The target was a bacterial peptidase A2 domain-containing protein. Its site comprised a short strand, the loops around it and neighbouring helical surfaces.

Target sequence: MPVFNNVFLENTPDGKQRLSPNVLMKVGPVVPIEVSLPTSLVTAYTQLHKPLPPPEAGLVLIDTGATRSCVDDDVIRKLGVSPIRQGEVNNTTGKHTVNIYPAHFKFPSMKNFEIDFTSAIGVNIRTQKVNNQSIIALIGRDVLSRCTLIYNGPMGTFTLAI

Starting minibinder, 75 residues: MFKKVTGTAILKGKEYELEPSDFSVIAPYKEQKYYVFHIRLNGKIYEVIYAYDPDEDLDADEKSFNFIITGEPIQ

Predicted structure:
Amino acid sequence: MPVFNNVFLENTPDGKQRLSPNVLMKVGPVVPIEVSLPTSLVTAYTQLHKPLPPPEAGLVLIDTGATRSCVDDDVIRKLGVSPIRQGEVNNTTGKHTVNIYPAHFKFPSMKNFEIDFTSAIGVNIRTQKVNNQSIIALIGRDVLSRCTLIYNGPMGTFTLAI
Amino acid sequence: MFKKVTGTAILKGKEYELEPSDFSVIAPYKEQKYYVFHIRLNGKIYEVIYAYDPDEDLDADEKSFNFIITGEPIQ
Repeated sequence: MPVFNNVFLENTPDGKQRLSPNVLMKVGPVVPIEVSLPTSLVTAYTQLHKPLPPPEAGLVLIDTGATRSCVDDDVIRKLGVSPIRQGEVNNTTGKHTVNIYPAHFKFPSMKNFEIDFTSAIGVNIRTQKVNNQSIIALIGRDVLSRCTLIYNGPMGTFTLAI
Repeated sequence: MFKKVTGTAILKGKEYELEPSDFSVIAPYKEQKYYVFHIRLNGKIYEVIYAYDPDEDLDADEKSFNFIITGEPIQ
């Protein structure tokens, strides 16, 4: 069972590191991620002898408030993935049209666990950064329903087990 | 195929509306789970590999293709 324990640390004046409850509160539970072409396009590129674009590395935010998992629009477009459909999402500011993309997620810190999405929701989240790494995806309840998530606010730690 | 097909393309961050004659399918789509399109834009031809939508309503009359072009022109 792959397990991720959080890596939020802050530097101390003597050059050491410690856990930071305030960093977890401000940033949320993030995990390293690679976003790449969906499996169907990897197959197509291989059959057509085209070079694969390199994966996009960043962070994924674990988001229990999201019903469906998401990918940053600019990240998935940089990989050359066209949206397959448009959808609508409702929030407190009203109804919004979004692009729907197939996408492949890989979790290097979780024994290279992989998820191939046929329909991830496109969002604008890449401007959110943690230690100069961008948040490029959200993991919603579509994935979390198969996980154990423990959020320890007083310690500033979290655990995700898949 | 659908009865009415529309298309848009994004090239280097700029969006273009396409006429149906500006894009065509050149590779088999049956059982392949992808399309290969050639797109005429700005006097050049671009190739786009487009994933098949497994949730597509094949009885729908219309389809909109929204191409993301990241490669160099092939012609």

All structures and binding effects described here were predicted computationally, and none was measured in a laboratory.

Trial 1 made N66F+G71D in the binder. Asn66 had rested on target Pro83, while loop residue Gly71 had no steady partner. Predicted affinity increased, and both substitutions were kept. Phe66 reached target Arg77 as well as Pro83, and Asp71 replaced binder Glu47 in a salt bridge to target Lys50. Either the broader packing or the new charge pairing could have helped.

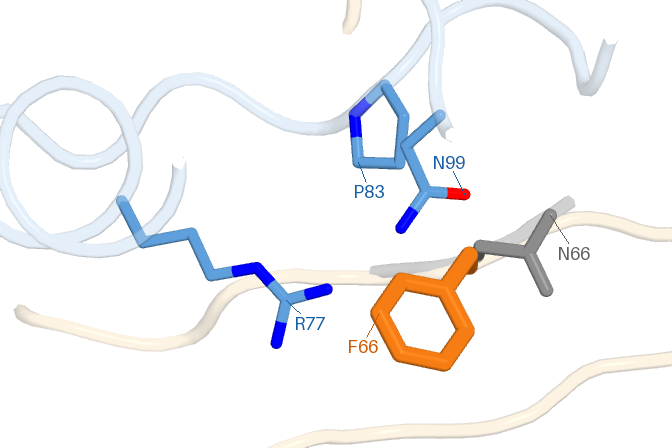
N66F near target Arg77, Pro83 and Asn99, with the old side chain gray, the new one orange and target residues blue. Throughout, dashed lines are the polar contacts of just the one model drawn; the description keeps to bonds found in a majority of the models.

Trial 2, Y34R+Y50N, replaced two strand tyrosines. Tyr34 had touched target Ala44 and hydrogen-bonded to Gln47; Tyr50 had lain against target Ser82 and Ile84 and bonded to the Pro83 backbone. The modelled interaction got much weaker. The variant could not be placed reliably, so lost aromatic packing was only a possible cause.

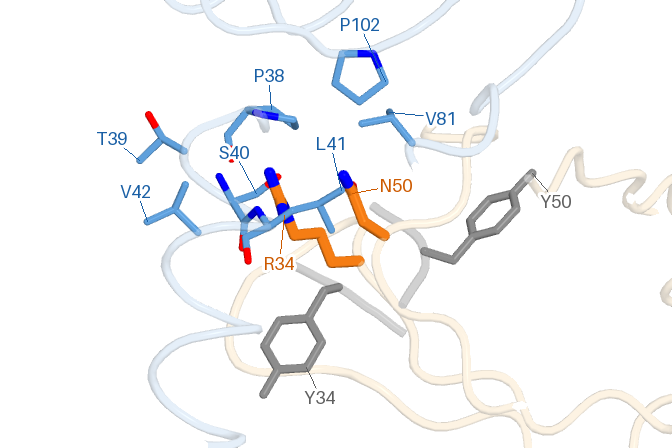
Y34R+Y50N overlaid on the earlier pose, near target residues including Leu41, Val81 and Pro102.

Trial 3, Y34Q+D55A, changed the same tyrosine along with loop residue Asp55, which had formed a salt bridge with target Arg85. Predicted affinity fell sharply. No trustworthy arrangement emerged, perhaps because two separate parts of the interface lost support together.

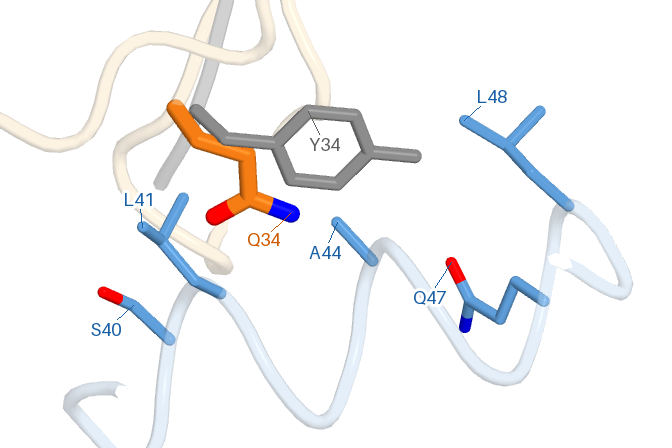
Y34Q beside target Ala44, Gln47 and Leu48.

Trial 4 introduced Q32R+I68N. Loop residue Gln32 had hydrogen-bonded to target Gln47, and strand residue Ile68 had covered target Arg77 and Gly80 through Pro83, with a backbone bond to Ser82. The variant outperformed the running best in silico and took its place. Arg32 found no lasting partner, while Asn68 kept the Ser82 bond and added hydrogen bonds to the target backbone at Arg77 and Val81. An amide plausibly suited these exposed polar groups, though binder Phe66 also shifted from target Arg77 to Arg85 and Gln86.

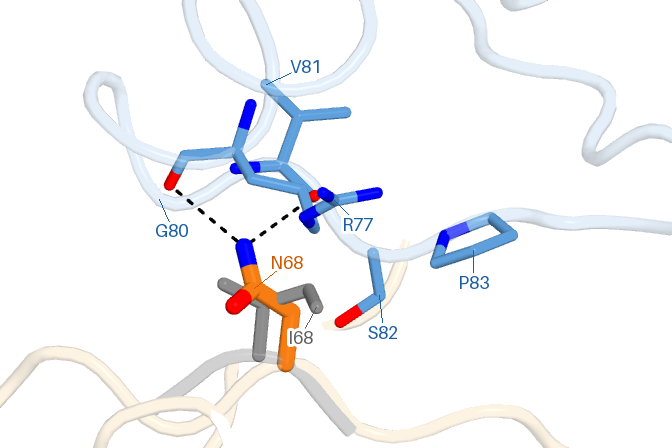
I68N against target Arg77 and Gly80 through Pro83.

Trial 5, D55E+N68H, altered the aspartate paired with target Arg85 and the asparagine bonded to the target backbone. Predicted affinity decreased. Glu55 preserved the salt bridge, whereas His68 reached target Pro83 and Tyr101 but gave up the bonds to Arg77 and Val81, a likely cost.

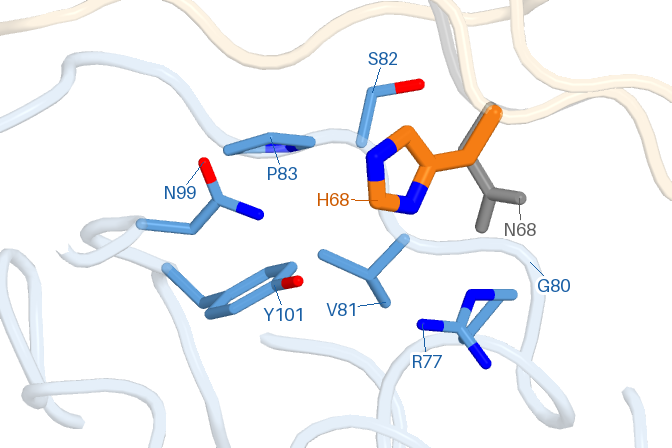
N68H near target Arg77, Val81, Ser82, Pro83 and Tyr101.

In trial 6, Y50R+F66W replaced the rings lying on target Ser82 and Ile84 and on target Pro83, Arg85 and Gln86, respectively. The modelled interaction weakened. Trp66 retained the same partners, but Arg50 only grazed the target and lacked the bond to Pro83, suggesting that the tyrosine was the greater loss.

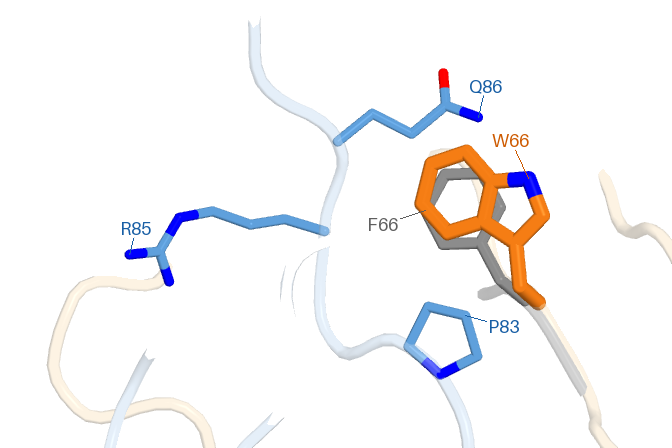
F66W beside target Pro83, Arg85 and Gln86.

Trial 7 tested Y34R+F67P. Tyr34 had engaged target Ala44 and Gln47, and Phe67 had only brushed target Ser82. The pair underperformed badly in silico. Both new residues kept those contacts, leaving the drop unexplained at the interface. Proline, which lacks a backbone hydrogen-bond donor, may have disturbed the strand carrying binder Phe66 and Asn68.

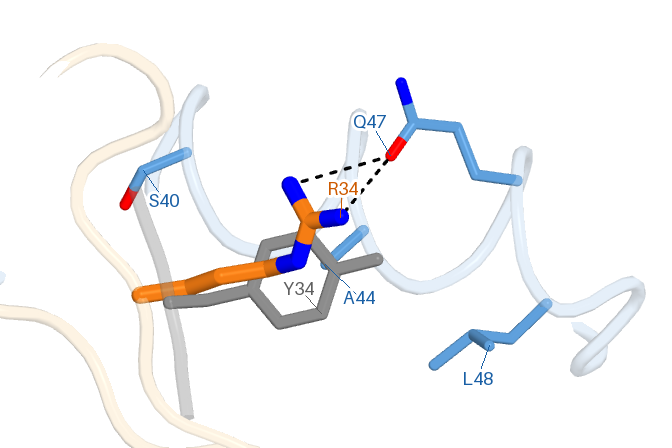
Y34R near target Ser40, Ala44, Gln47 and Leu48.

Trial 8 was I49M+D53N. Strand residue Ile49 had nestled against target Tyr45, Leu48 and Lys50, while loop residue Asp53 had touched target Ile84 and paired with Arg85. Predicted affinity dropped steeply, and the binder's placement became uncertain. Removing the charge or exchanging a branched side chain for a flexible one could have been responsible.

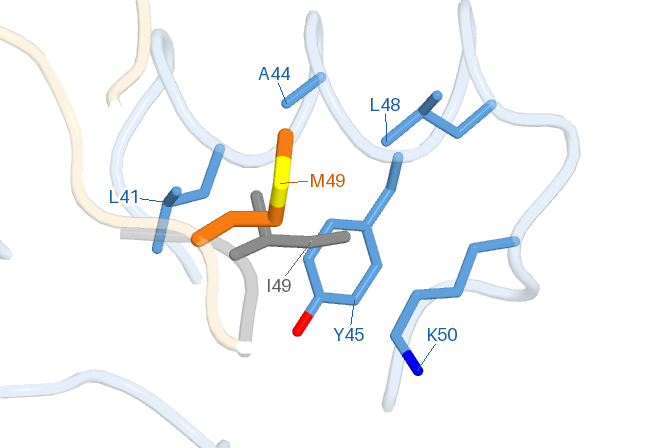
I49M overlaid on the earlier pose, near target Leu41, Tyr45, Leu48 and Lys50.

Trial 9, D53R+F66S, changed two residues that had met target Arg85, one by charge and one by packing. The modelled interaction became far weaker. Arg53 bonded to the backbone of target Ile84, but the salt bridge was gone, and Ser66 touched only target Pro83. A positive charge near target Arg85 and reduced packing probably both hurt.

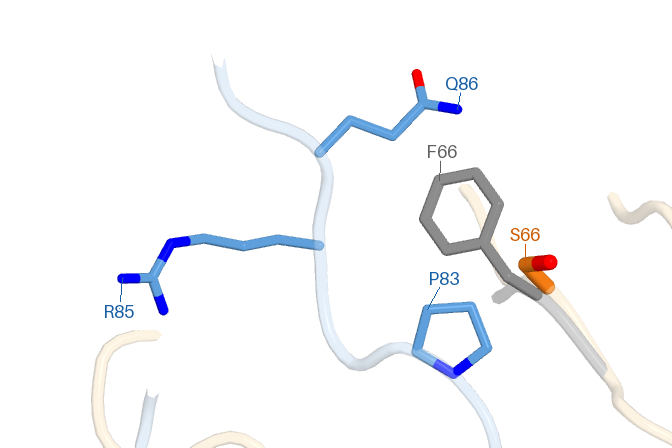
F66S with target Pro83, Arg85 and Gln86.

Trial 10 made A51G+N68L. Strand residue Ala51 had sat on target Leu41, and Asn68 had bonded to the target backbone. Predicted affinity decreased greatly. Gly51 scarcely reached the target, and Leu68 kept the bond to target Ser82 but could not supply those to Arg77 and Val81. Glycine may also have loosened its strand.

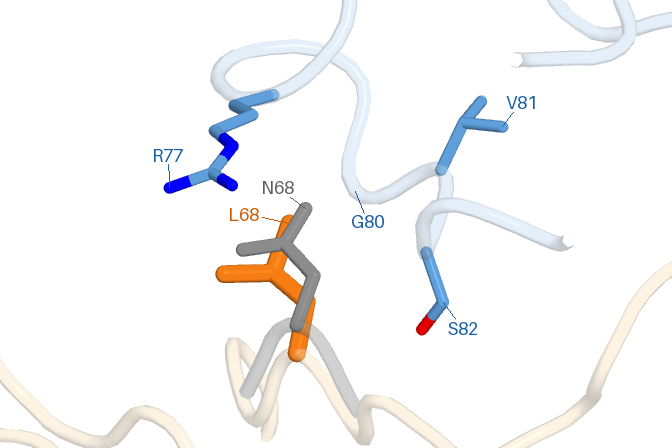
N68L near target Arg77, Gly80, Val81 and Ser82.

In trial 11, F67L+D71E altered the phenylalanine skimming target Ser82 and the aspartate paired with target Lys50. In silico, the variant underperformed by a wide margin. Both contacts survived, so they offered little explanation, although binder Phe66 lost its hold on target Arg85.

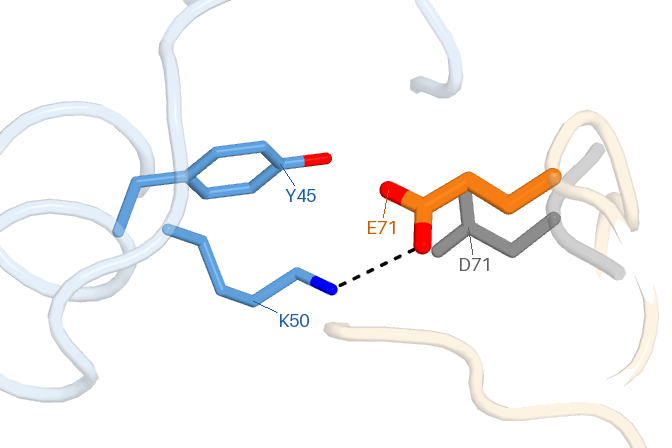
D71E beside target Tyr45 and Lys50.

Trial 12, Y29D+F37V, changed a loop residue and a strand residue, neither in steady contact with the target. The modelled interaction got stronger, and both substitutions were carried forward. Asp29 just brushed target Gln47 and Val37 had no stable partner, so direct contacts did not account for the gain.

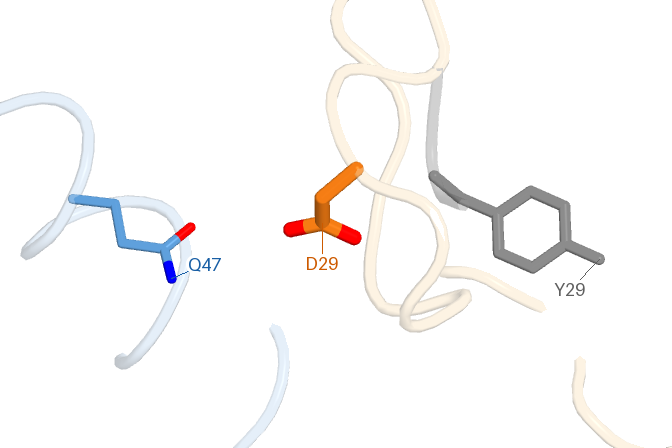
Y29D near target Gln47, with the old binder overlaid on the new pose.

Trial 13, Y50H+N68H, replaced two residues bonded to the target backbone along the stretch from Arg77 to Pro83. A large decrease in predicted affinity followed. His50 kept the bond to target Pro83 but left Ile84, while His68 bonded to target Val81 and Ser82 but not Arg77. Each histidine seemed only a partial substitute.

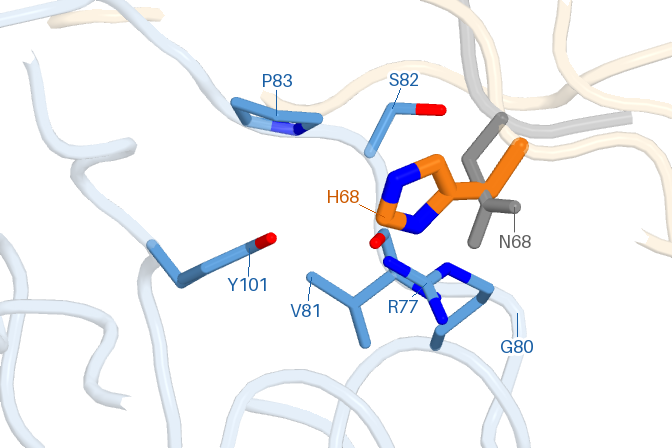
N68H among target Arg77, Val81, Ser82, Pro83 and Tyr101.

Trial 14 applied A51Q+N68D to the alanine on target Leu41 and the asparagine bonded to target Arg77 and Val81. The modelled interaction weakened greatly. Gln51 traded Leu41 for target Ser40, Ile84 and Pro102. Asp68 gained a salt bridge to target Arg77 but lost both of those bonds, probably because a carboxylate cannot donate hydrogen bonds as an amide does.

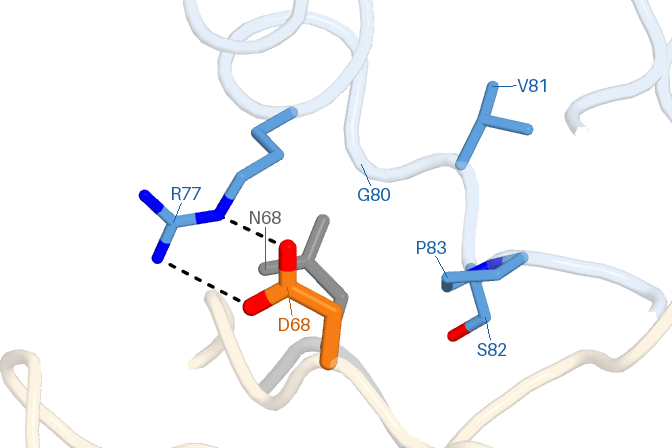
N68D against target Arg77 and Gly80 through Pro83.

Trial 15 was F66N+N68W, at the strand positions covering target Pro83, Arg85 and Gln86 and target Arg77, Val81 and Ser82. It heavily underperformed the running best in silico. Asn66 made only glancing contact, and Trp68 lay on target Arg77, Pro83 and Tyr101, retaining just the backbone bond to Ser82. The added bulk apparently did not offset these losses.

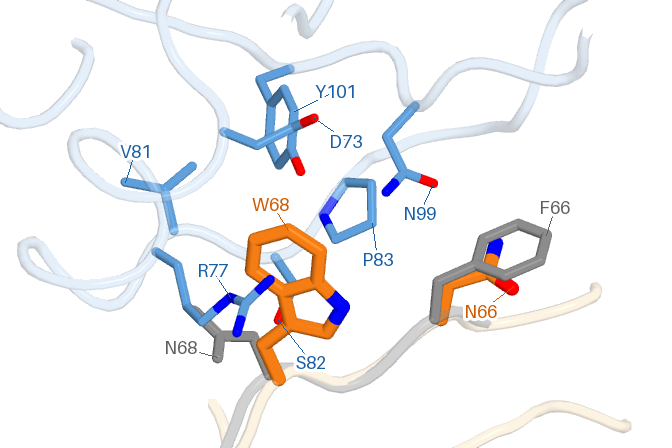
F66N+N68W near target Arg77, Ser82, Pro83 and Tyr101.

Trial 16, D55P+E56D, changed adjacent loop residues that had met target Arg85, Asp55 through a salt bridge and Glu56 through packing. Predicted affinity went down. Neither replacement held a steady contact, suggesting that this acidic loop's reach toward the arginine mattered.

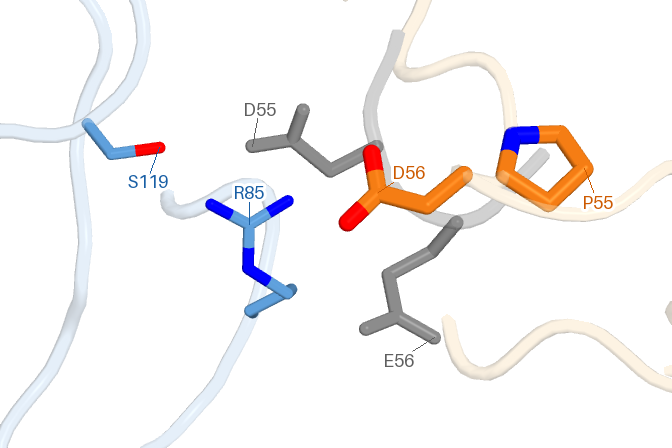
D55P+E56D with target Arg85 and Ser119.

Trial 17 tested Y50E+F66Y, replacing rings that together had spanned target Ser82 through Gln86. The result was a much weaker modelled interaction. Tyr66 kept the phenylalanine's partners, while Glu50 made only a hydrogen bond to target Ser82. The lost packing and backbone bond at binder position 50 were the likelier cause.

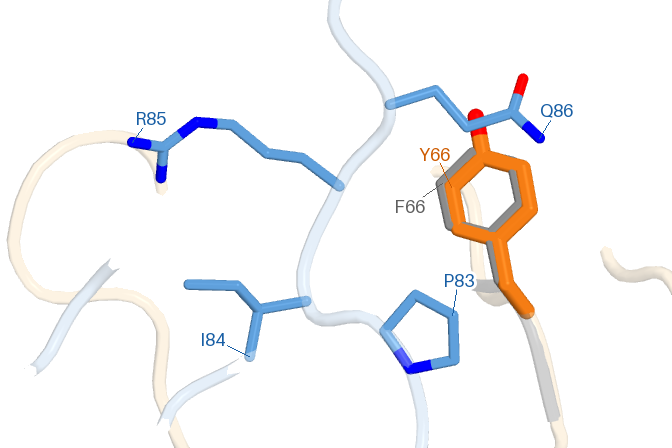
F66Y beside target Pro83, Ile84, Arg85 and Gln86.

Trial 18 made A51E+F66M. Ala51 had touched target Leu41, and Phe66 target Pro83, Arg85 and Gln86. Predicted affinity fell far below that of the running best. Glu51 added contacts with target Ser40 and Pro102, but Met66 lost target Arg85 and binder Tyr50 slipped off target Ile84. A larger, charged residue may have fitted poorly on this mostly nonpolar patch.

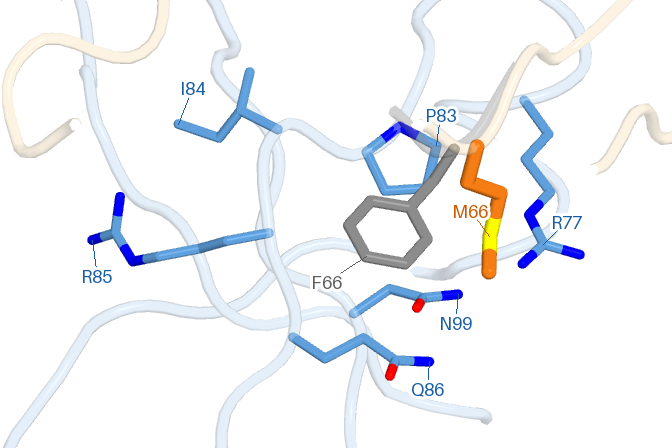
F66M near target Pro83, Ile84, Arg85 and Gln86.

The best design overall came from trial 12 and carried Y29D+Q32R+F37V+N66F+I68N+G71D. It far outperformed the start in silico, and its interface was predicted with confidence.

Final sequence: MFKKVTGTAILKGKEYELEPSDFSVIAPDKERKYYVVHIRLNGKIYEVIYAYDPDEDLDADEKSFFFNITDEPIQ

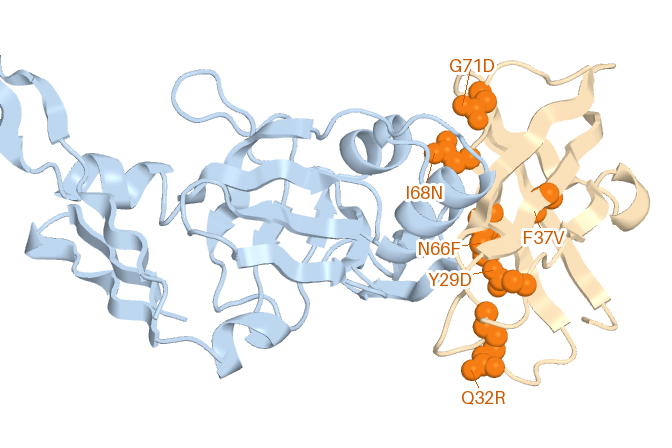
The final complex, with the target pale blue, the binder pale orange and side chains that differ from the start as orange spheres.

Because substitutions always came in pairs, preferences at single positions remained inferences. The predictions favored a binder that engaged the target from Arg77 to Gln86 with an amide at binder position 68 for backbone hydrogen bonds, a tyrosine at 50 for packing and a further backbone bond, and a phenylalanine at 66. Acidic binder residues complemented the target's positive charges: Asp53, Asp55 and Glu56 at target Arg85, and Asp71 at target Lys50. Against the target helix, the favored design used aromatic Tyr34, branched Ile49 and small Ala51. The predictions disfavored variants that replaced either interface tyrosine, exchanged Asn68 or Phe66, removed negative charge near target Arg85, enlarged or trimmed Ala51, or altered Phe67 in the contacting strand.